# Designing a minibinder against immunity protein 53

A tryptophan, with its broad aromatic ring, sits on a strand in the binding site of immunity protein 53 of a polymorphic toxin system. The binder has 87 residues, and its first strand pairs with the target's backbone beside this ring.

Target sequence (possibly a single domain): MLTNKPLRGYWCECWTEDLSDGMQWPALRASFDAYSAPQADRWVAVTLRTISPALDPDASDQAWAWLYQGRITTRQALMRAEPCAVTVAQDQTRITWTIRPVLFLPLAHRQGPELPPCTQEFKPGTPHASD

Starting binder: QLEIDIERVERVVIRYDFRLSGGNYLRAAVIFTLTKDPDSDTVTLKAEERVLSSSSSSSLSDEERREVLREIYREALERVMEYLRSR

Here is the predicted structure of the unmutated complex.
């Protein structure tokens, strides 16, 4: 029997937007489960440094401003259980990292050879009222 | 201890691993945000669903994928409510 307890941590995401379209939805690029504020801000720092060679000078300045100074402010906010975001913009592309304090519940695991029973037949004449 | 609350917020994350025959998989998460209005007794629930990774598979249509996520959402909500009742 799995006896894992709920754990406090941080749900981290990385999103990209193409602003030139104006109608494009942000795309989720990555997620990360952090169990301390240092883990969360380090994940952002590592991923930001990974892309930094491809940044133009203005975006690179944004990245290094966060790496040198903004990271400290982010760490302090996370220690206060406040959500944080880090944004870098280049041309018409915006990259956003979000870090949100959360409670992680134990992993739910499902196995089966079949899809869920979402293919139940339609029953004409039985409309459902909205909630 | 000093707590300054404009609004009480709790976030709960549940991850799901589906393992299917043939080595196929679907990894998903549901993030619930519960917000209590300090001026009323109401609690607002917001859910965000994420598909984190999946095997390359043409066995699921977009509609079937949405139905899988709805079933995951229902089960995740039950687990969150159970957790809240147990606290």
């Amino acid at each position: 029997m799995l006896t894992n307890k709920p754990l406090r941590g941080y749900w981290c995401e990385c999103w990209t937007e193409d602003l030139s379209d104006g109608m494009q939805w942000p795309a989720l690029r990555a997620s990360f489960d952090a169990y301390s504020a240092p883990q969360a801000d380090r994940w952002v720092a590592v991923t930001l440094r990974t892309i930094s060679p491809a940044l133009d000078p203005d975006a690179s300045d944004q990245a290094w401003a966060w790496l040198y100074q903004g990271r400290i402010t982010t760490r302090q906010a996370l220690m206060r259980a406040e959500p944080c975001a880090v944004t870098v913009a280049q041309d018409q592309t915006r990259i956003t990292w979000t870090i949100r304090p959360v409670l992680f519940l134990p992993l739910a695991h499902r196995q089966g050879p079949e899809l869920p029973p979402c293919t139940q037949e339609f029953k004409p004449g039985t409309p459902h009222a909205s909630d | 201890q000093l707590e300054i609350d404009i609004e009480r917020v709790e976030r709960v994350v549940i991850r799901y691993d589906f393992r299917l025959s043939g080595g196929n998989y679907l990894r998903a998460a549901v993030i619930f945000t519960l917000t209590k209005d300090p001026d009323s007794d109401t609690v607002t629930l917001k859910a965000e669903e994420r598909v984190l990774s999946s095997s390359s598979s043409s066995s699921l249509s977009d509609e079937e994928r949405r139905e899988v996520l709805r079933e995951i959402y229902r089960e995740a909500l039950e687990r969150v409510m159970e957790y809240l009742r147990s606290r």

Every structure and outcome here is computed, with no affinity measurements behind it. Each design adds mutations to the parent, the best binder so far. Mutations arrive together, so individual causes can only be inferred.

## Design 1

Does R11E+R15L+E67G strengthen the binder's hold on the target?

Prediction: No, binding gets weaker. On the first strand, R11E turns a like-charge approach to target R100 into a salt bridge, but R15L gives up the salt bridge to target D33 and a backbone hydrogen bond to target A108. On the helix, E67G loses target C118. The binder shifts and its D17 loses backbone pairing, so the losses seem to outweigh the new charge pair.

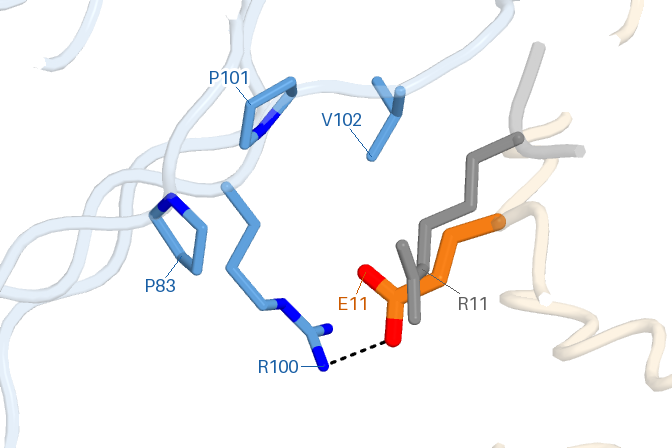
R11E near target R100 and V102, with the old side chain gray, the new one orange and target residues blue. Dashes in these pictures mark polar contacts in a single prediction; the text goes by what most predictions agree on, which may be fewer bonds.

## Design 2

If R11Y+E67D+E71K were the only difference from the parent, would binding remain the same?

Prediction: No, it would decrease. Tyrosine keeps the packing on target R100 and V102, but the shorter D67 no longer reaches target C118. E71K reverses a helix charge, losing the salt bridge to target R110 and contact with target P116. The pose moves, and backbone bonds to target A108 disappear.

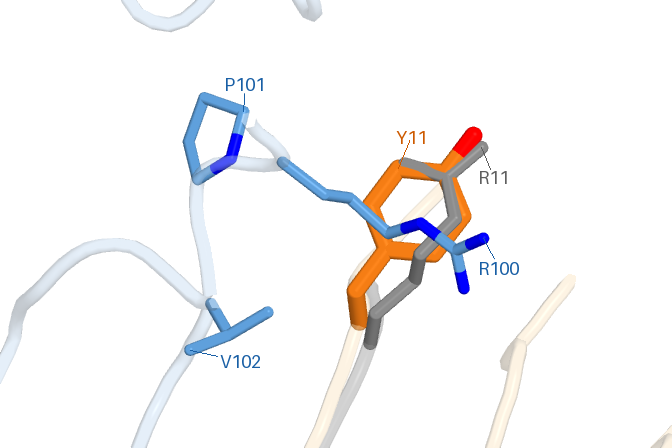
R11Y near target R100 and V102, with the old binder laid onto the new pose.

## Design 3

Suppose R11K+L20A+E64N were introduced. What would happen to binding?

Prediction: It would probably weaken. Lysine keeps target V102 but stops packing on target R100. The binder's A20, on the first strand, and N64, on the helix, gain target L115 and F122 respectively, so the contacts do not clearly explain the decline.

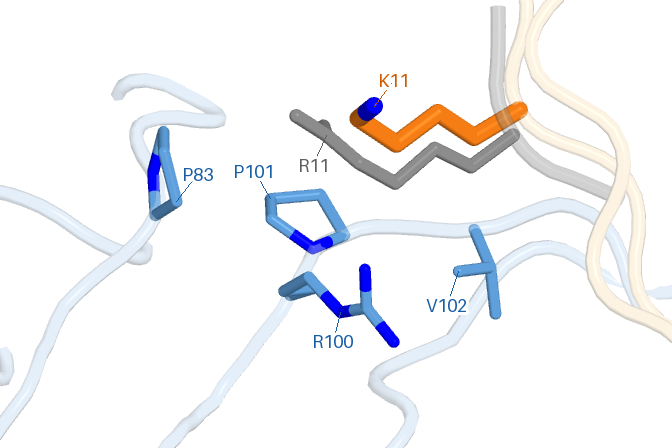
R11K beside target P83, R100 and V102.

## Design 4

Does V12I+V13L+R15K leave binding unchanged?

Prediction: No, binding goes up, and this design becomes the parent. The binder's I12 still touches target L105, and its L13 still meets target W11, V102 and F104. Lysine keeps the salt bridge to target D33 while adding contact with target W11. The pose shifts, and slightly larger hydrophobic side chains may fill this surface better.

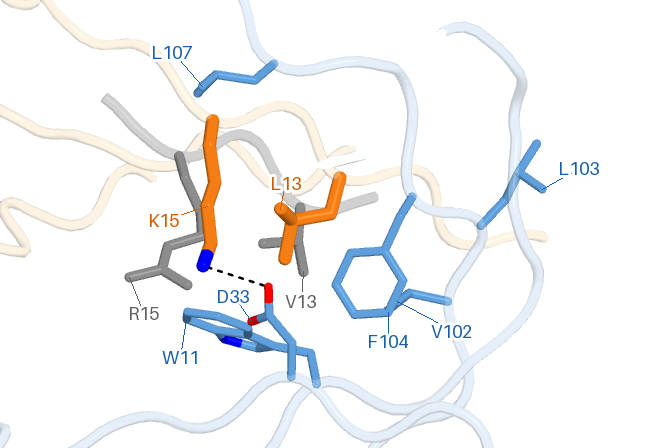
V13L and R15K among target W11, D33, V102 and F104.

## Design 5

Does E64L+E71Q+V80I tighten the binder's grip?

Prediction: No, binding stays roughly where it was, and the parent is kept. E64L loses target L115 and V80I loses a faint touch on target L105. Binder position 71 has no steady contact before or after. These helix positions seem to contribute little in this parent.

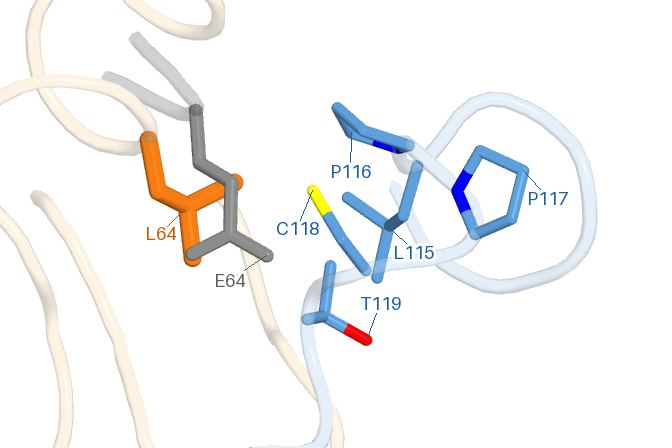
E64L near target L115, P116 and C118.

## Design 6

With R11V+I31A+R50K as the only difference, would binding remain the same?

Prediction: No, it would fall sharply, with no reliable complex modelled. In the parent, binder I31 on the second strand rests on target W11, and binder R50 on the third forms a salt bridge with target E13. Lysine keeps the charge, but I31A and R11V shorten side chains, probably removing cover from target W11 and V102.

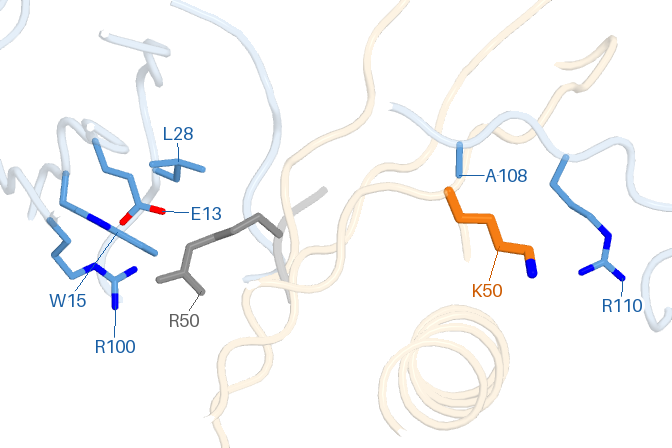
R50K near target E13, W15 and L28, laid onto the parent's pose.

## Design 7

Suppose the binder carried I14A+L45M+R50N. What would happen to binding?

Prediction: It would likely improve, making this the new parent. Asparagine keeps contact with target W15, giving up target L28 and the salt bridge to target E13 but removing a positive charge near target R100. I14A leaves only a faint touch on target L105, and binder position 45 stays out of contact. The binder shifts, bringing its L20 and S59 onto target F122. Less repulsion and the new packing may both help.

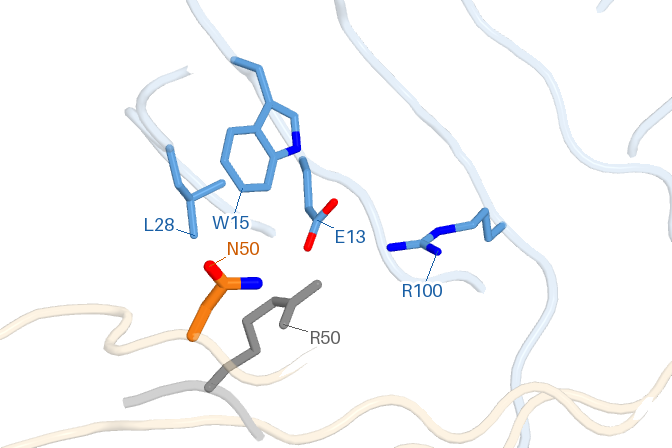
R50N among target E13, W15, L28 and R100.

## Design 8

Does K15G+F18E+N24M leave binding unchanged?

Prediction: No, it drops steeply, and no pose is trustworthy. Glycine cannot replace lysine's contacts with target W11 and D33, and F18E puts a charge where a ring lay against target R110, L115 and P116. Either could be costly, whereas binder N24 only grazed target P124.

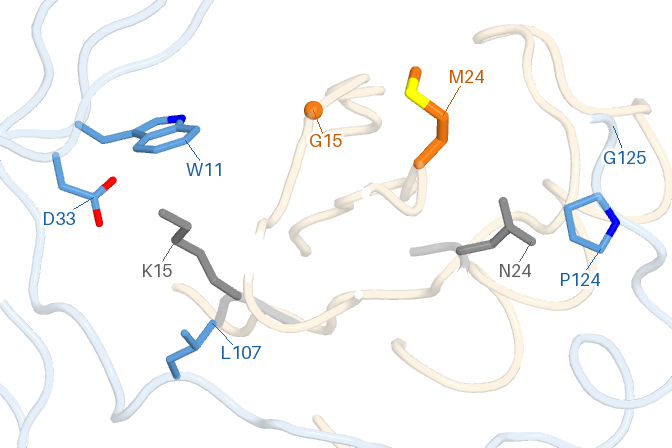
K15G and N24M on the parent's pose, with target W11, D33 and P124.

## Design 9

Does D17Q+F18L+L60K strengthen binding?

Prediction: No, binding gets much weaker, and the placement is uncertain. In the parent, binder D17 lies against target L107 and pairs with the backbone of target A108 and R110. Glutamine could keep that pairing, but F18L removes the neighboring ring and L60K puts a charge on a loop that touched target F122. Lost hydrophobic packing is a plausible cause.

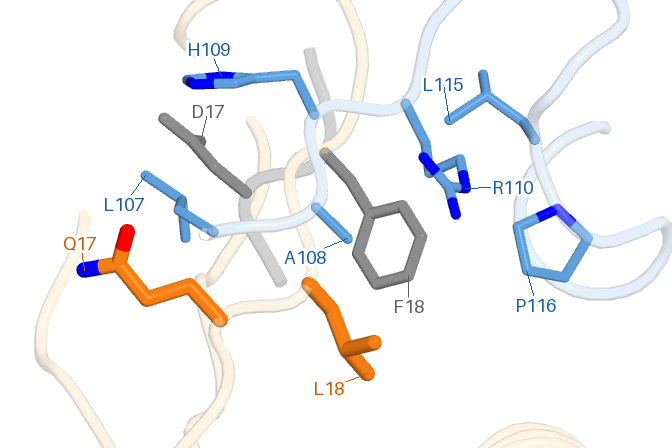
D17Q and F18L on the parent's pose, near target L107, R110, L115 and P116.

## Design 10

If only I31S+L60F+R79L changed, would binding stay the same?

Prediction: No, it would decrease greatly, leaving no dependable pose. Serine offers target W11 little nonpolar surface, and L60F adds bulk beside target F122. On the helix, leucine cannot make the hydrogen bond that binder R79 gave to the backbone of target P106. Any of these could contribute.

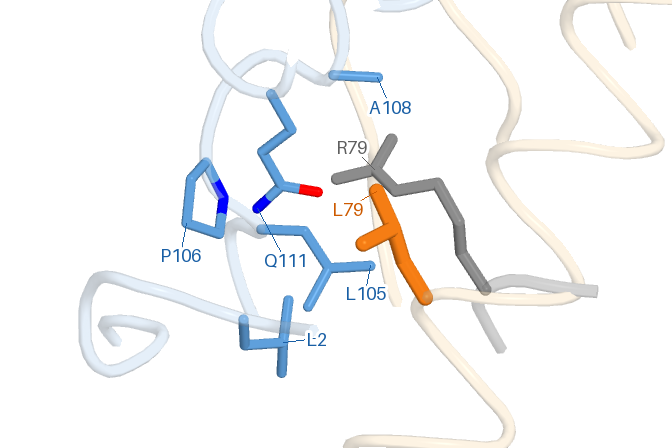
R79L near target L105, P106 and A108.

## Design 11

Suppose L13M+K15D+E71D were introduced. How would binding respond?

Prediction: It would probably weaken severely, and the model finds no convincing complex. K15D places a negative charge where lysine paired with target D33, making repulsion a likely cause. L13M also reshapes the side chain against target W11, V102 and F104, while E71D shortens the one touching target P116.

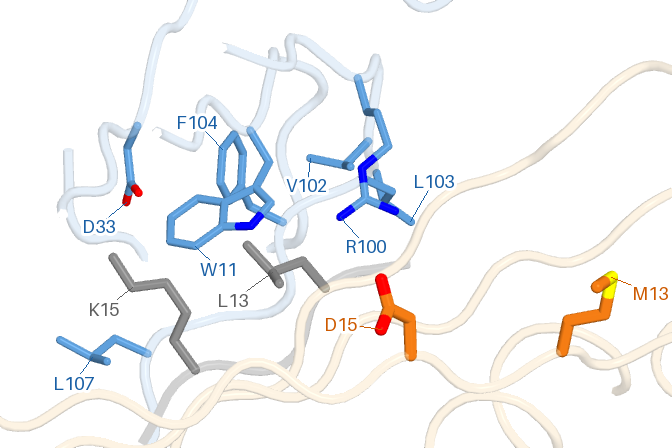
L13M and K15D on the parent's pose, with target W11, D33, V102 and F104.

## Design 12

Does I12K+I31V+L52I leave binding unchanged?

Prediction: No, it goes far down, with no reliable pose. I12K brings a charge to the hydrophobic contact with target L105. The other mutations are conservative, but both alter side chains resting on target W11, where exact shape may matter.

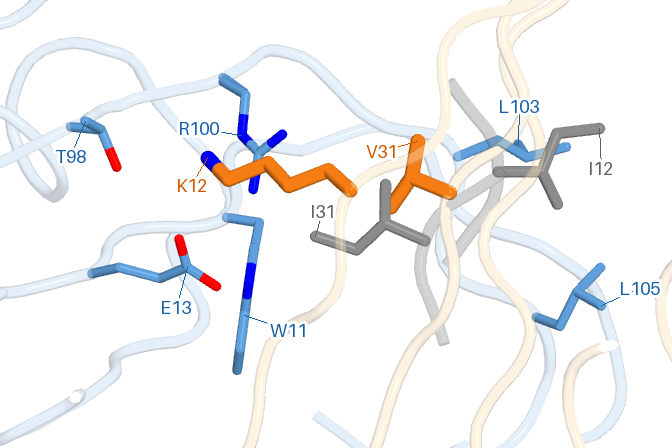
I12K and I31V on the parent's pose, near target W11 and L105.

## Design 13

Does R11K+I31T+N50D strengthen the binder's hold?

Prediction: No, it becomes far weaker, and the pose is unresolved. R11K alters the side chain spanning target P83, R100 and V102, and I31T puts a hydroxyl beside target W11. N50D adds a negative charge at the contact with target W15, where nearby target E13 could repel it.

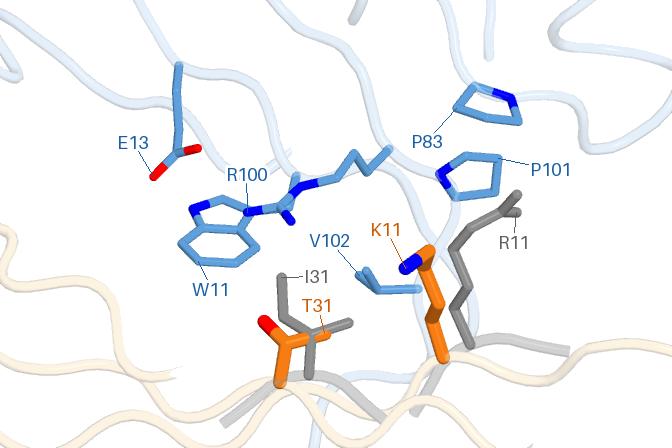
R11K and I31T with target W11, P83, R100 and V102.

## Design 14

Would binding remain the same with only L20M+S59M+V80Y changed?

Prediction: No, it would decrease. L20M keeps target L115 but loses F122, and S59M loses target F122 and P124. Binder Y80 gains target L103, but the first strand loses contacts with target L107 and A108, suggesting that the added bulk disturbs the fit.

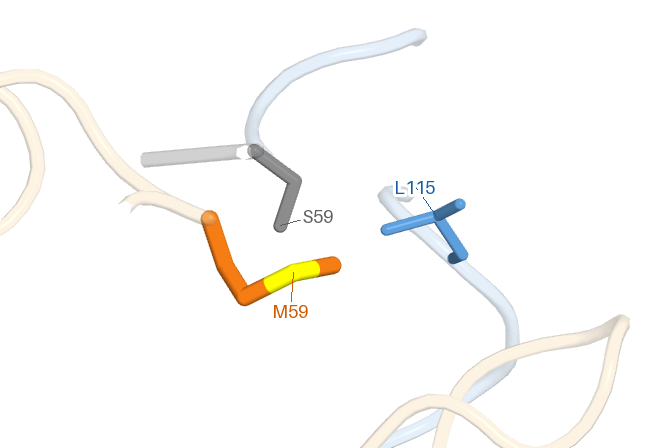
S59M with target L115, the old binder laid onto the new pose.

## Design 15

Suppose R19E+E48N+E71M were introduced. What would happen?

Prediction: Binding would probably weaken. Binder E19 adds hydrogen bonds to target Q111 and G112, and binder M71 keeps target P116. However, E48N on the third strand removes a salt bridge to target R100, and binder L20, S59 and L60 all leave target F122. These losses apparently outweigh the new bonds.

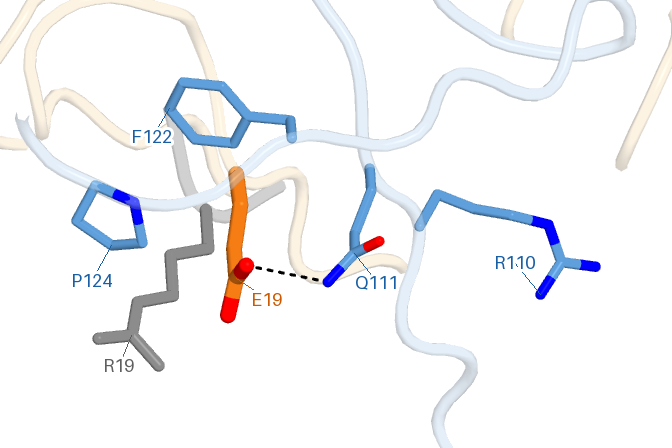
R19E with target R110, Q111 and F122, the old binder laid onto the new pose.

## Design 16

Does E10L+L13A+E75P leave binding unchanged?

Prediction: No, it goes down sharply. E10L and E75P remove salt bridges to target R8 and R110 respectively. Alanine keeps its backbone pairing but no longer reaches target W11. Proline may also distort the helix, and the first strand loses packing on target R110.

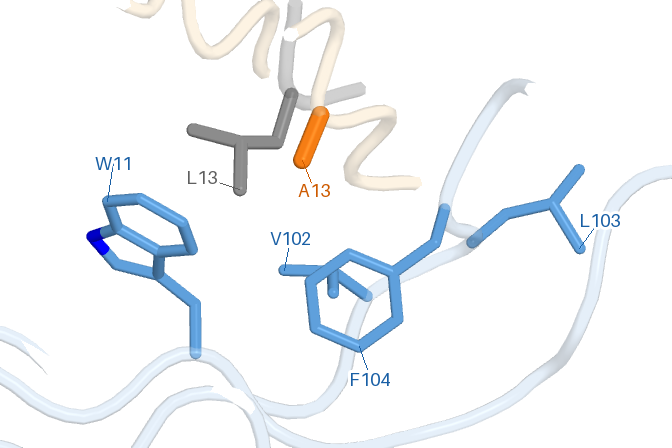
L13A facing target W11, V102 and F104.

## Design 17

Does Y16S+R19Y+E71L strengthen binding?

Prediction: No, it gets much weaker, with no credible placement. Y16S removes a ring that lay on target A108 and R110, which may undermine the strand pairing there. R19Y and E71L also change the side chains touching target Q111 and P116, so the cause remains open.

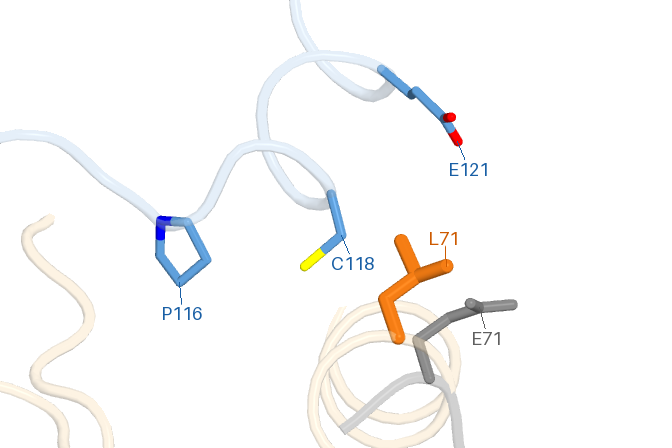
E71L near target P116, C118 and E121.

## Design 18

If I31F+L52K+E67D were the only difference, would binding remain the same?

Prediction: No, it would fall greatly. Phenylalanine keeps target W11 and also reaches target R100 and V102, but the pose shifts and binder positions 15 and 52 both lose target W11. Binder D67 only brushes target C118. The larger ring may crowd its neighbors, and lysine is a poor substitute for leucine's packing.

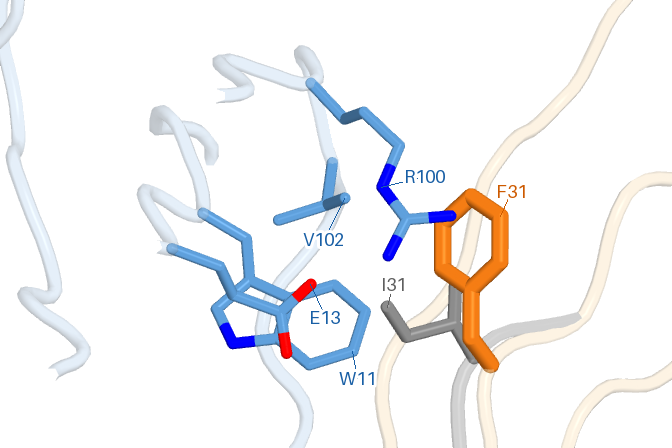
I31F among target W11, R100 and V102.

## Design 19

Suppose K15Y+R19E+E67Q were introduced. What would happen to binding?

Prediction: It would probably weaken a great deal. Binder position 15 leaves target W11 and D33 for F104, L105 and P106, and its backbone bonding moves from target A108 to L105 and L107. This suggests that the strand slips out of register. Binder E19 and Q67 make no steady contact, and packing on target W15 and F122 is also lost.

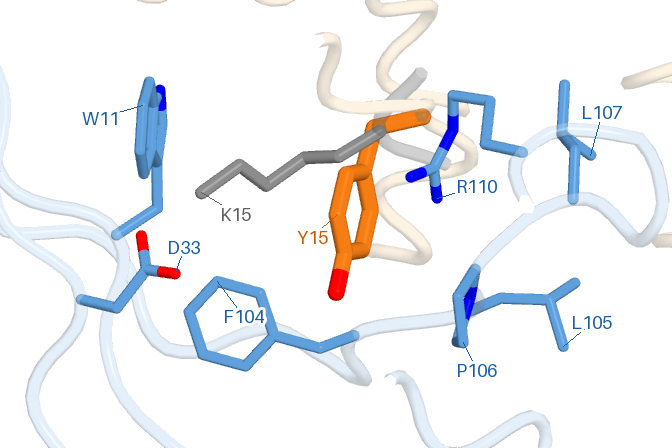
K15Y with target W11, D33, F104, L105 and P106.

## What this target wants from a binder

Design 7 is the best overall, combining V12I+V13L+R15K with I14A+L45M+R50N. It has a confidently modelled interface and is predicted to bind far better than the starting binder.

Final binder: QLEIDIERVERILAKYDFRLSGGNYLRAAVIFTLTKDPDSDTVTMKAEENVLSSSSSSSLSDEERREVLREIYREALERVMEYLRSR

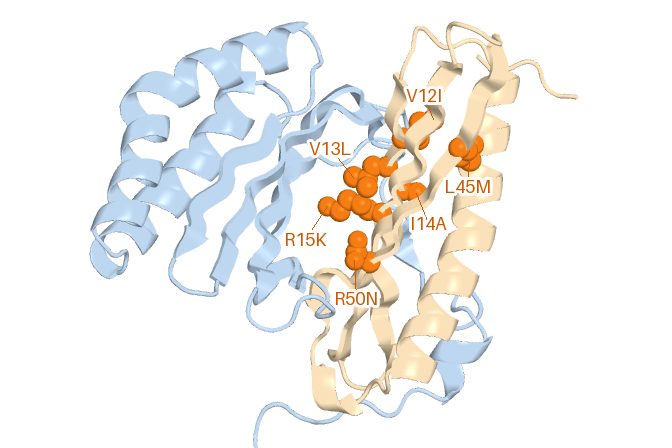
The final complex, with the target pale blue, the binder pale orange and side chains that differ from the start as orange spheres.

The predictions favor a first strand that pairs in register with the backbone of target L103, L105, A108 and R110. Around target W11, they favor aliphatic side chains: binder L13, I31 and L52. Every design that replaces I31, whether with a smaller, polar or aromatic residue, is predicted to fare far worse, though always alongside other mutations. Binder I12 supplies a hydrophobic partner for target L105, the rings of binder Y16 and F18 lie against target R110, and binder L20, S59 and L60 meet target F122.

The favored charges are lysine at binder position 15, facing target D33, and glutamates at binder positions 10, 48 and 75, facing target R8, R100 and R110. Binder R11 supplies a long side chain across target V102, and binder position 50 does best with neutral asparagine beside target W15.

The predictions argue against removing or reversing the charge at binder position 15, adding charges to hydrophobic contacts, and putting proline in the helix. They also disfavor gaining a local contact at the expense of strand pairing or packing on target W11 and F122.